Mutating a minibinder against a Microbacterium DUF732 protein

The target was a DUF732 domain-containing protein from Microbacterium.

Target sequence: MVDLPNEAQPVTPETDAELAIGPEEAYLDALRENWQGDGVPESTWIELGNNACSEFEGGKPADEIHVMTEDSDASRSNNVLVVTEAHKNLCPQFG

Starting binder sequence: SPLPYRASPYHIRPYESLADKIENEELRRRIKELIEELKKAKSKREGNRIKKKIHKLLGKAFLEARERREAEKKQAQ

Computed backbone of the complex, before any changes:
Amino acid sequence: MVDLPNEAQPVTPETDAELAIGPEEAYLDALRENWQGDGVPESTWIELGNNACSEFEGGKPADEIHVMTEDSDASRSNNVLVVTEAHKNLCPQFG
Amino acid sequence: SPLPYRASPYHIRPYESLADKIENEELRRRIKELIEELKKAKSKREGNRIKKKIHKLLGKAFLEARERREAEKKQAQ
Repeated sequence: MVDLPNEAQPVTPETDAELAIGPEEAYLDALRENWQGDGVPESTWIELGNNACSEFEGGKPADEIHVMTEDSDASRSNNVLVVTEAHKNLCPQFG
Repeated sequence: SPLPYRASPYHIRPYESLADKIENEELRRRIKELIEELKKAKSKREGNRIKKKIHKLLGKAFLEARERREAEKKQAQ
């Protein structure tokens, strides 16, 4: 009998504060604290996170997902931030 | 005062998995050293500072890997 599919692991909060807030606010908090360079509207951060999750859903590995396209150190760092935090907080079931 | 900060192994593992994919030995070693520092971080502020360094080096490593793949395609033509 193999009718118990292995669902995505639950998000493991890093702190007690993460337990008290939802996944979207945890994602936004991580970006606020770690973003490099000029900030962008939080609606843009949500869109970038959703784009990363769509790529994960399509089977793309994290190191190939490019939601930030500028050719700069800050953009490449922020891309890693968005991709890892979106996977952890928004779509842990994919990947 | 708040509870002591302790990075969850579950939140560390994604960085370890990405670091293992890196072919550049110098970058892989530097990133793994930062991951070990992250495990020892005593505050959220210290953890975030270390994460920023990890993200910067991962970004560099992913760029180098992409450039290598493009160069290999060009040689195969």

All structures and effects on binding were computed with a model rather than measured.

The first variant was K52->H, in the binder's third helix. The lysine hydrogen-bonded to the backbone of target E33 and lay against target N34. The predicted affinity of the variant fell far below that of the starting sequence, which remained the working design. The histidine gave up both contacts and bonded to target Q36 instead, suggesting that the long reach of lysine was needed to meet the E33 backbone.

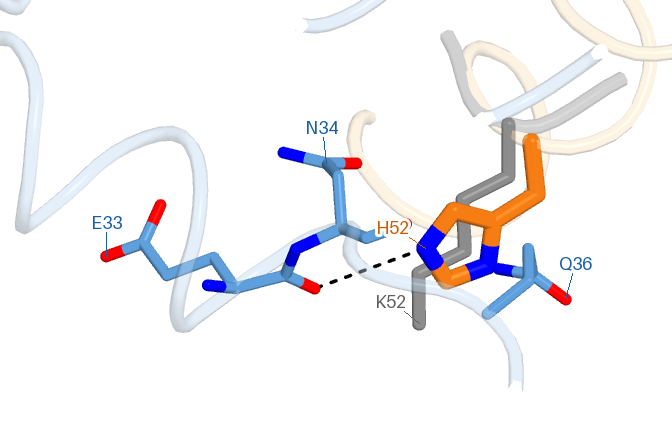
K52->H with the old side chain in gray, the new one in orange, and target E33, N34 and Q36 in blue. Here and below, any dashes link polar atoms that lie close in one sampled model; the text goes by what most predictions agree on, which may be fewer bonds.

Q75->K changed a residue near the binder's C-terminus that had no steady contact with the target. Its modelled binding was judged about equal to that of the working design, and it was not kept. The lysine found no partner either, so the added charge probably lay too far away to matter.

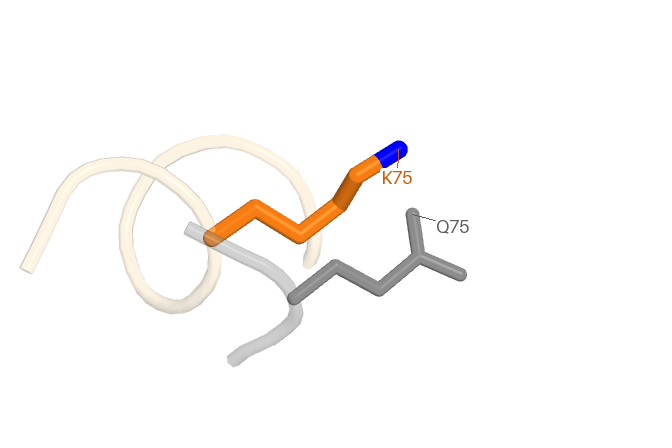
Q75->K, with no target residue close enough to be drawn.

In L3->F + Y10->F + N48->P, the original loop leucine had no steady target contact, Y10 in the first helix rested on target T12, and N48 in the third hydrogen-bonded to target E33 and N34. The combination was predicted to hurt binding greatly and was dropped. F3 stayed free, F10 only grazed target K88, and P48 touched E33 without either hydrogen bond. The binder shifted, and its K44 and K52 lost their bonds to E33. Proline has no hydrogen to donate and distorts helices, making it a plausible cause, though it was not tested alone.

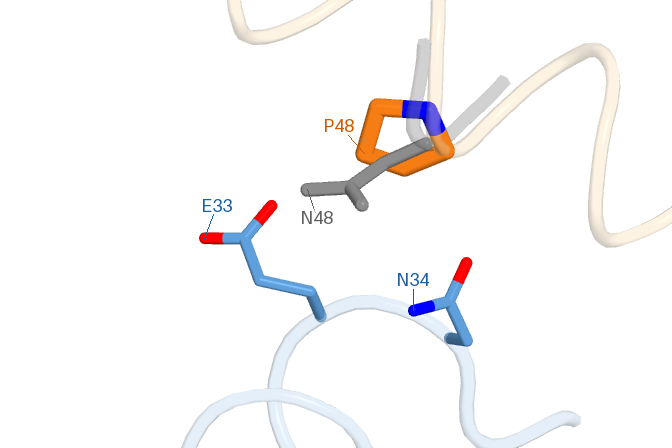
N48->P with target E33 and N34.

Next came A7->F + H55->V + L63->V. Binder A7, in the N-terminal loop, brushed target E14, while in the third helix H55 lay against target S77, V80 and L81, and L63 against target R76. The prediction marked this as probably a much worse binder, and it was set aside. The variant could not be placed on the target with confidence, so there were no reliable contacts to explain the loss.

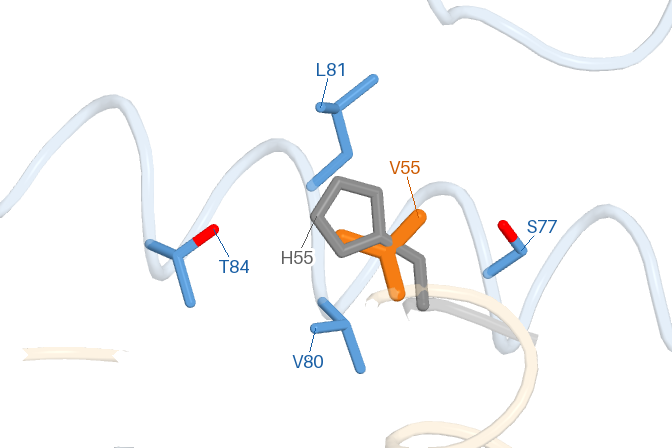
H55->V with target S77, V80, L81 and T84.

H11->Y + L58->M + F62->H altered two helices. In the first, H11 touched target E14 and K88; in the third, L58 touched target V80, and F62 touched target D63 and V80. The modelled grip on the target loosened, and the working design stood. Y11 and M58 kept the same partners, but H62 retained only D63. A polar ring may have suited the nonpolar V80 poorly, although any of the three mutations could have contributed.

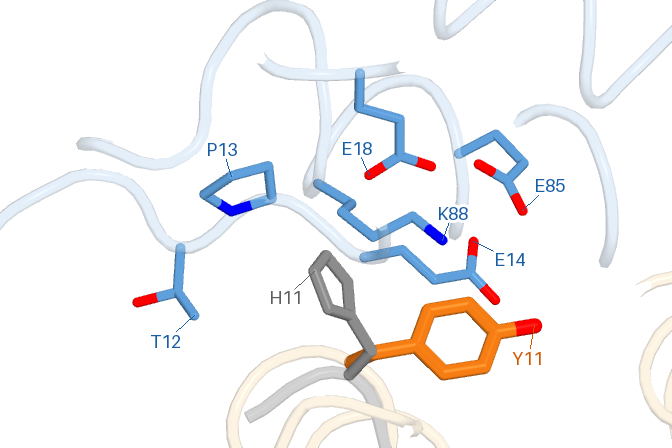
H11->Y with nearby target residues, including E14, E85 and K88.

L63->I replaced the third-helix leucine that leaned on target R76 with its isomer. Computed affinity trailed that of the working design by a wide margin, and leucine stayed. I63 still met R76, but binder N48 lost its hydrogen bond to target N34. Isoleucine branches next to the backbone and fits helices less comfortably, which may have disturbed contacts farther along this one.

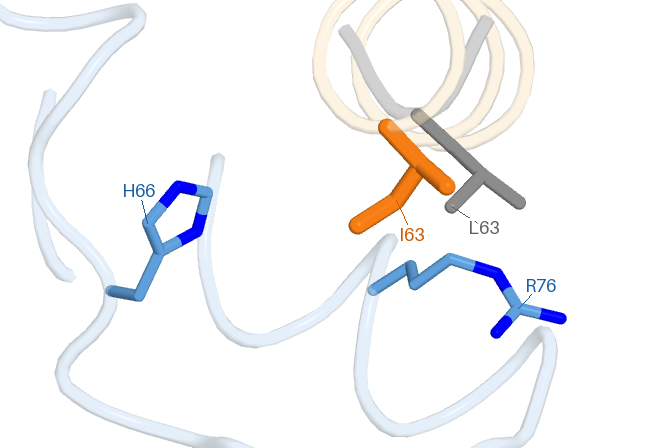
L63->I with target H66 and R76.

H55->Y enlarged the third-helix ring that sat on target S77, V80 and L81. Against the working design, its predicted binding was judged worse, and it was discarded. The tyrosine left S77, kept V80 and L81, reached target N34 and T84, and hydrogen-bonded to target E85. Other contacts appeared too, including a salt bridge from binder K44 to target D29. These gains did not explain the result; perhaps the smaller histidine fitted better beside S77.

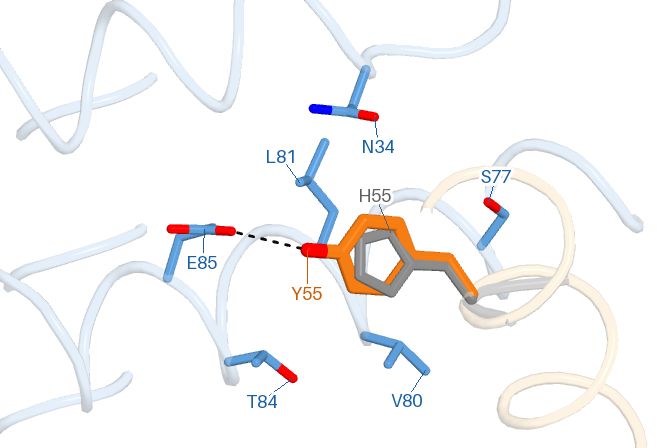
H55->Y with target N34, S77, V80, L81, T84 and E85.

L63->V, this time alone, shortened the binder side chain lying against target R76. The change hurt binding in the model and was not adopted. Valine still touched R76, so no lost partner accounted for the decline. Like isoleucine, it branches next to the backbone, a shape this helical position seemed to tolerate poorly.

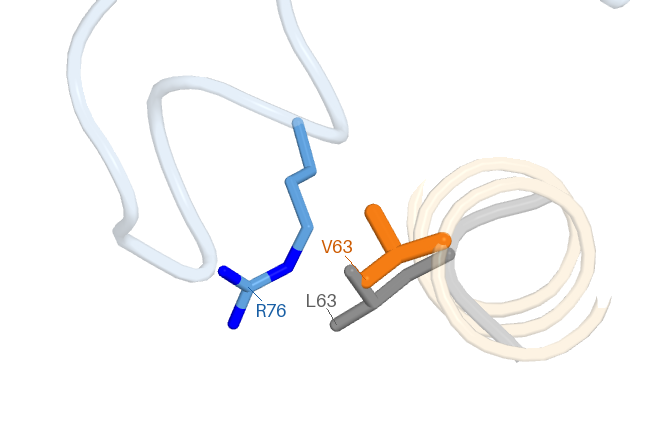
L63->V with target R76.

L18->N put a small polar residue in the first helix, where leucine had rested against target D63. The variant was predicted to be a poorer binder, and L18 was retained. The asparagine lost D63 and only skimmed target A62, suggesting that it lacked the nonpolar bulk to fill this part of the interface.

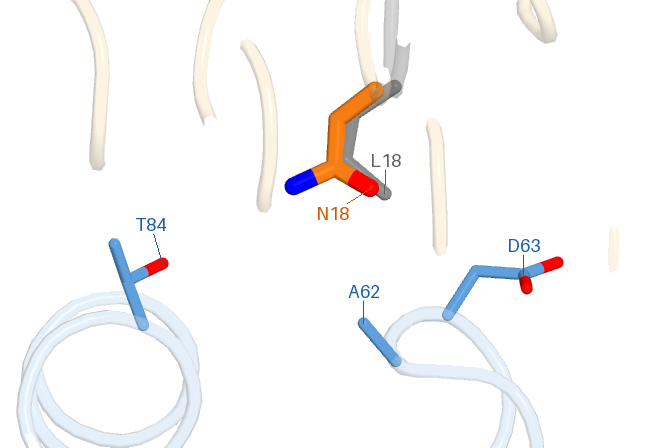
L18->N with target A62, D63 and T84.

F62->L exchanged the third-helix aromatic ring that touched target D63 and V80 for a smaller hydrophobic side chain. The predicted grip tightened, and this variant became the working design. Leucine made only light contact with the same two residues, and the binder shifted on the target. Removing bulk while staying nonpolar may have let the rest of the interface settle more favorably.

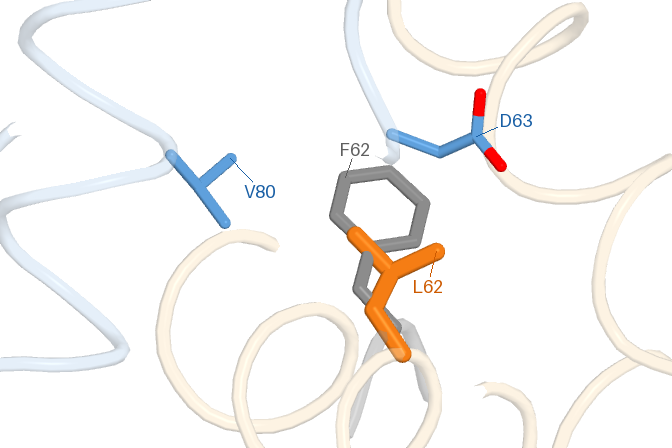
F62->L with target D63 and V80.

On that background, H55->I removed the binder's imidazole ring from its place against target S77, V80 and L81. The expected affinity lagged far behind that of the working design, so histidine stayed. Isoleucine kept the two hydrophobic partners but lost S77, and the binder moved. Tyrosine had also lost S77, which supported the idea that a compact polar ring suited this partly polar patch.

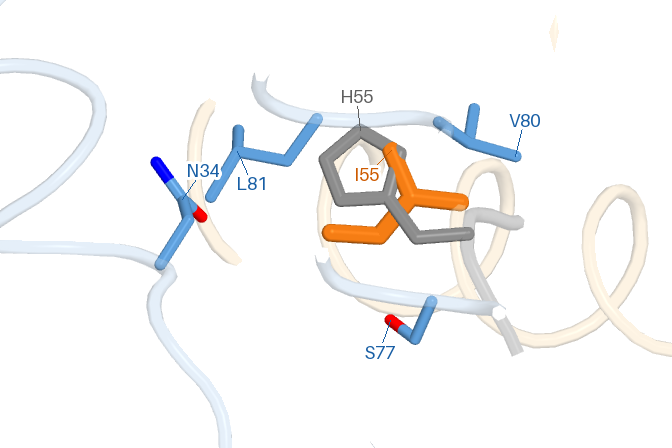
H55->I with target N34, S77, V80 and L81.

P4->W placed a large aromatic residue in the binder's N-terminal loop, where proline had no lasting target contact. Its computed binding was judged roughly equivalent to that of the working design, and it was not carried forward. Although the binder shifted, the tryptophan gained no steady partner, which probably explained why its extra surface brought no benefit.

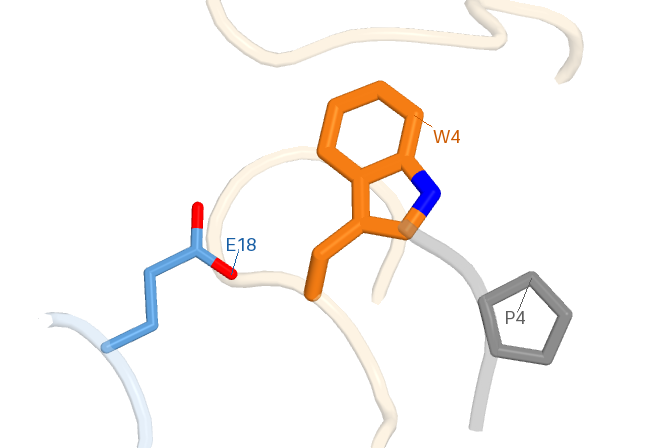
P4->W with target E18, the old binder laid onto the new pose.

S1->F changed the binder's first residue, which likewise had no steady hold on the target. The mutation was predicted to hurt binding and was left behind. Phenylalanine made no stable contact either, so the contacts offered no explanation.

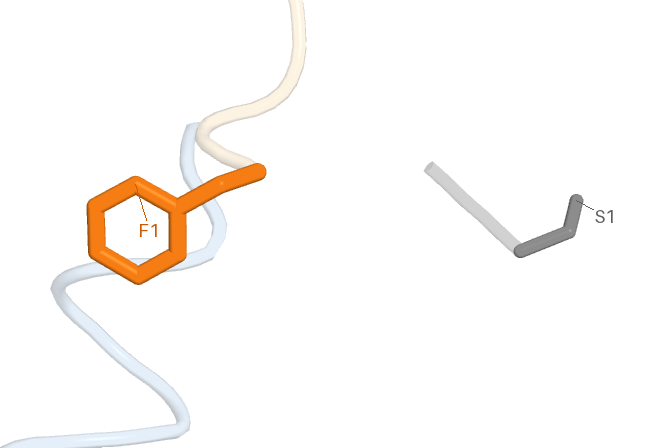
S1->F with the old binder laid onto the new pose and no target residue near enough to be drawn.

P14->F + S17->E + L63->K followed. In the first helix, P14 touched target T84 and S17 had no steady partner; in the third, L63 lay against target R76. The model marked the variant as probably a better binder, and all three mutations entered the working design. The binder shifted, with F14 spreading across target A62, V83, T84 and H87. E17 stayed free, and K63 kept the contact with R76 despite their like charges. Covering a largely nonpolar patch with a ring, while removing a proline from a helix, seemed the likeliest benefit, but no variant isolated it.

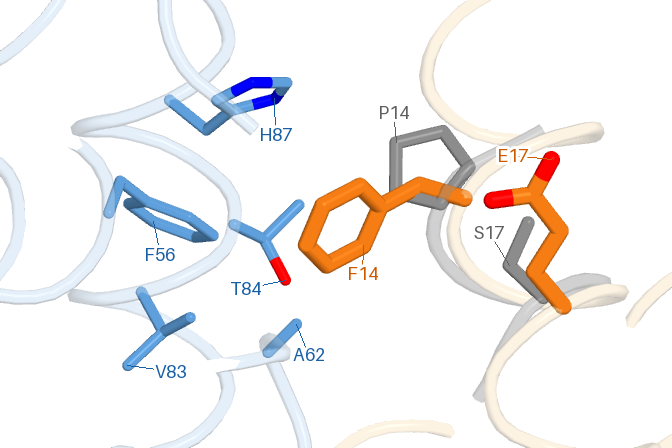
P14->F + S17->E with target F56, A62, V83, T84 and H87.

R6->K preserved the positive charge of a binder loop residue that just brushed target T12, P13 and E14. The modelled grip neither tightened nor loosened appreciably, and arginine was kept. Lysine made no steady contact, so those glancing touches had probably contributed little.

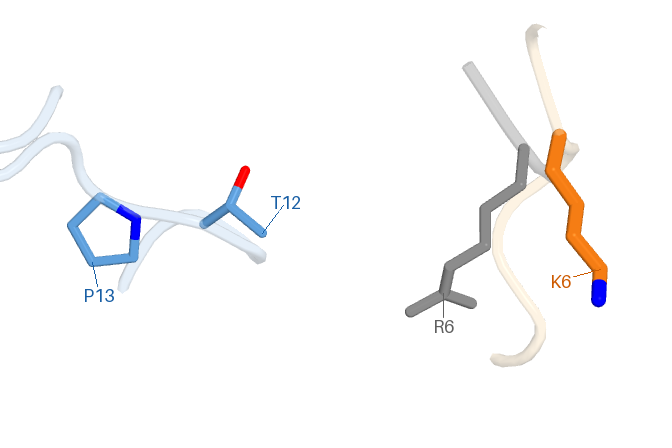
R6->K with target T12 and P13.

L3->N + H11->M + K44->P changed the loop and two helices. In the working design, L3 now lay against target D16 and made a backbone hydrogen bond with it. H11 hydrogen-bonded to target E14 and E85 and touched target K88, while K44 formed a salt bridge with target E33. Predicted affinity fell far short of that of the working design, and the variant was rejected. N3 and P44 had no steady contacts, and M11 rested on target T84 and K88 without the hydrogen bonds. Binder N48 also lost its packing against target N34. New contacts from binder F14 to target F56 and binder K51 to target E85 did not compensate. Losing polar bonds to several acidic residues was a likely cause, though the blame could not be divided.

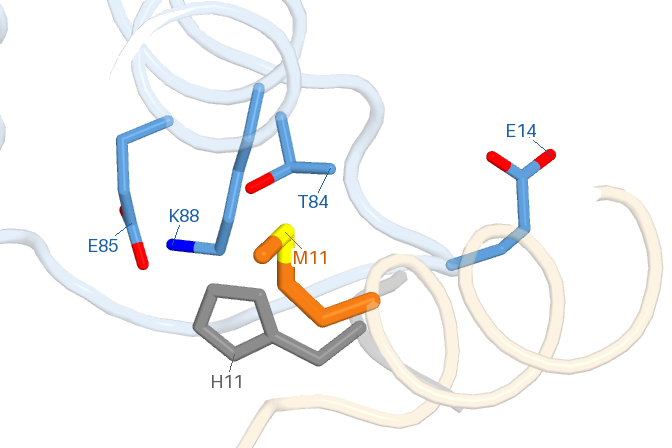
H11->M with target E14, T84, E85 and K88.

L3->E put an acidic side chain at the binder loop position that touched and hydrogen-bonded to target D16. Its binding was judged about the same in the model, and the working design was unchanged. The glutamate lost D16, perhaps through charge repulsion, and binder Y15 came away from target T84. Both contacts therefore appeared dispensable, hinting that the previous variant had suffered more from its mutations at positions 11 or 44.

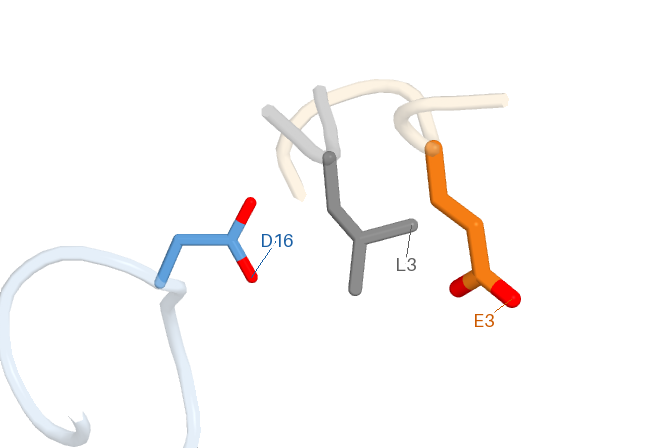
L3->E with target D16.

The best design overall carried P14->F + S17->E + F62->L + L63->K. It was predicted to bind far better than the starting design, and its interface was modelled with confidence.

Final binder sequence: SPLPYRASPYHIRFYEELADKIENEELRRRIKELIEELKKAKSKREGNRIKKKIHKLLGKALKEARERREAEKKQAQ

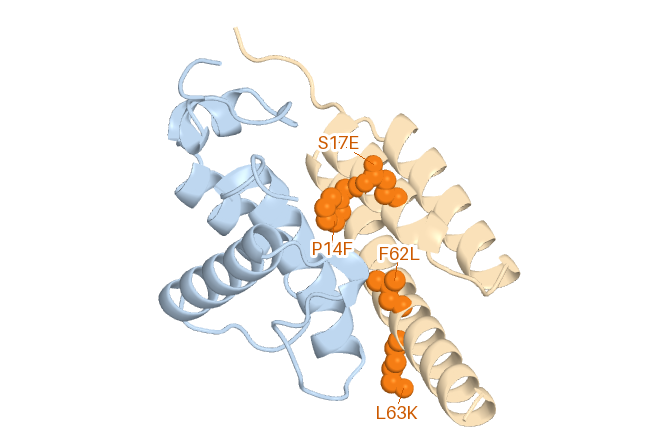
The whole final complex, with the target in pale blue, the binder in pale orange and the side chains that differ from the start as orange spheres.

Taken together, the predictions favored a binder that met this target's acidic residues with positive charges and hydrogen bond donors. Binder K44, N48 and K52 gathered around target E33 and N34, binder Y5, H11 and K51 engaged target E14, and binder K21 paired with target D63. Of these binder positions, only 52 was tested alone, and it preferred the long lysine to histidine. Support for H11, K44 and N48 came from combined mutations.

On the less polar surfaces, fit seemed to matter more than size. The predictions favored histidine at binder position 55 against target S77, V80 and L81, leucine at 18 against target A62 and D63, and leucine over phenylalanine at 62. Binder L58 covered target V80, and the best design, with the credit shared among three mutations, laid an aromatic ring from position 14 across target A62, V83, T84 and H87.

The predictions argued against isoleucine or valine at binder position 63, tyrosine or isoleucine at 55, and a small polar residue at 18. Less directly, they also disfavored proline in place of the polar contacts at 44 and 48. Adding bulk or charge where the binder had no steady partner, as at positions 1, 4 and 75, brought no predicted gain.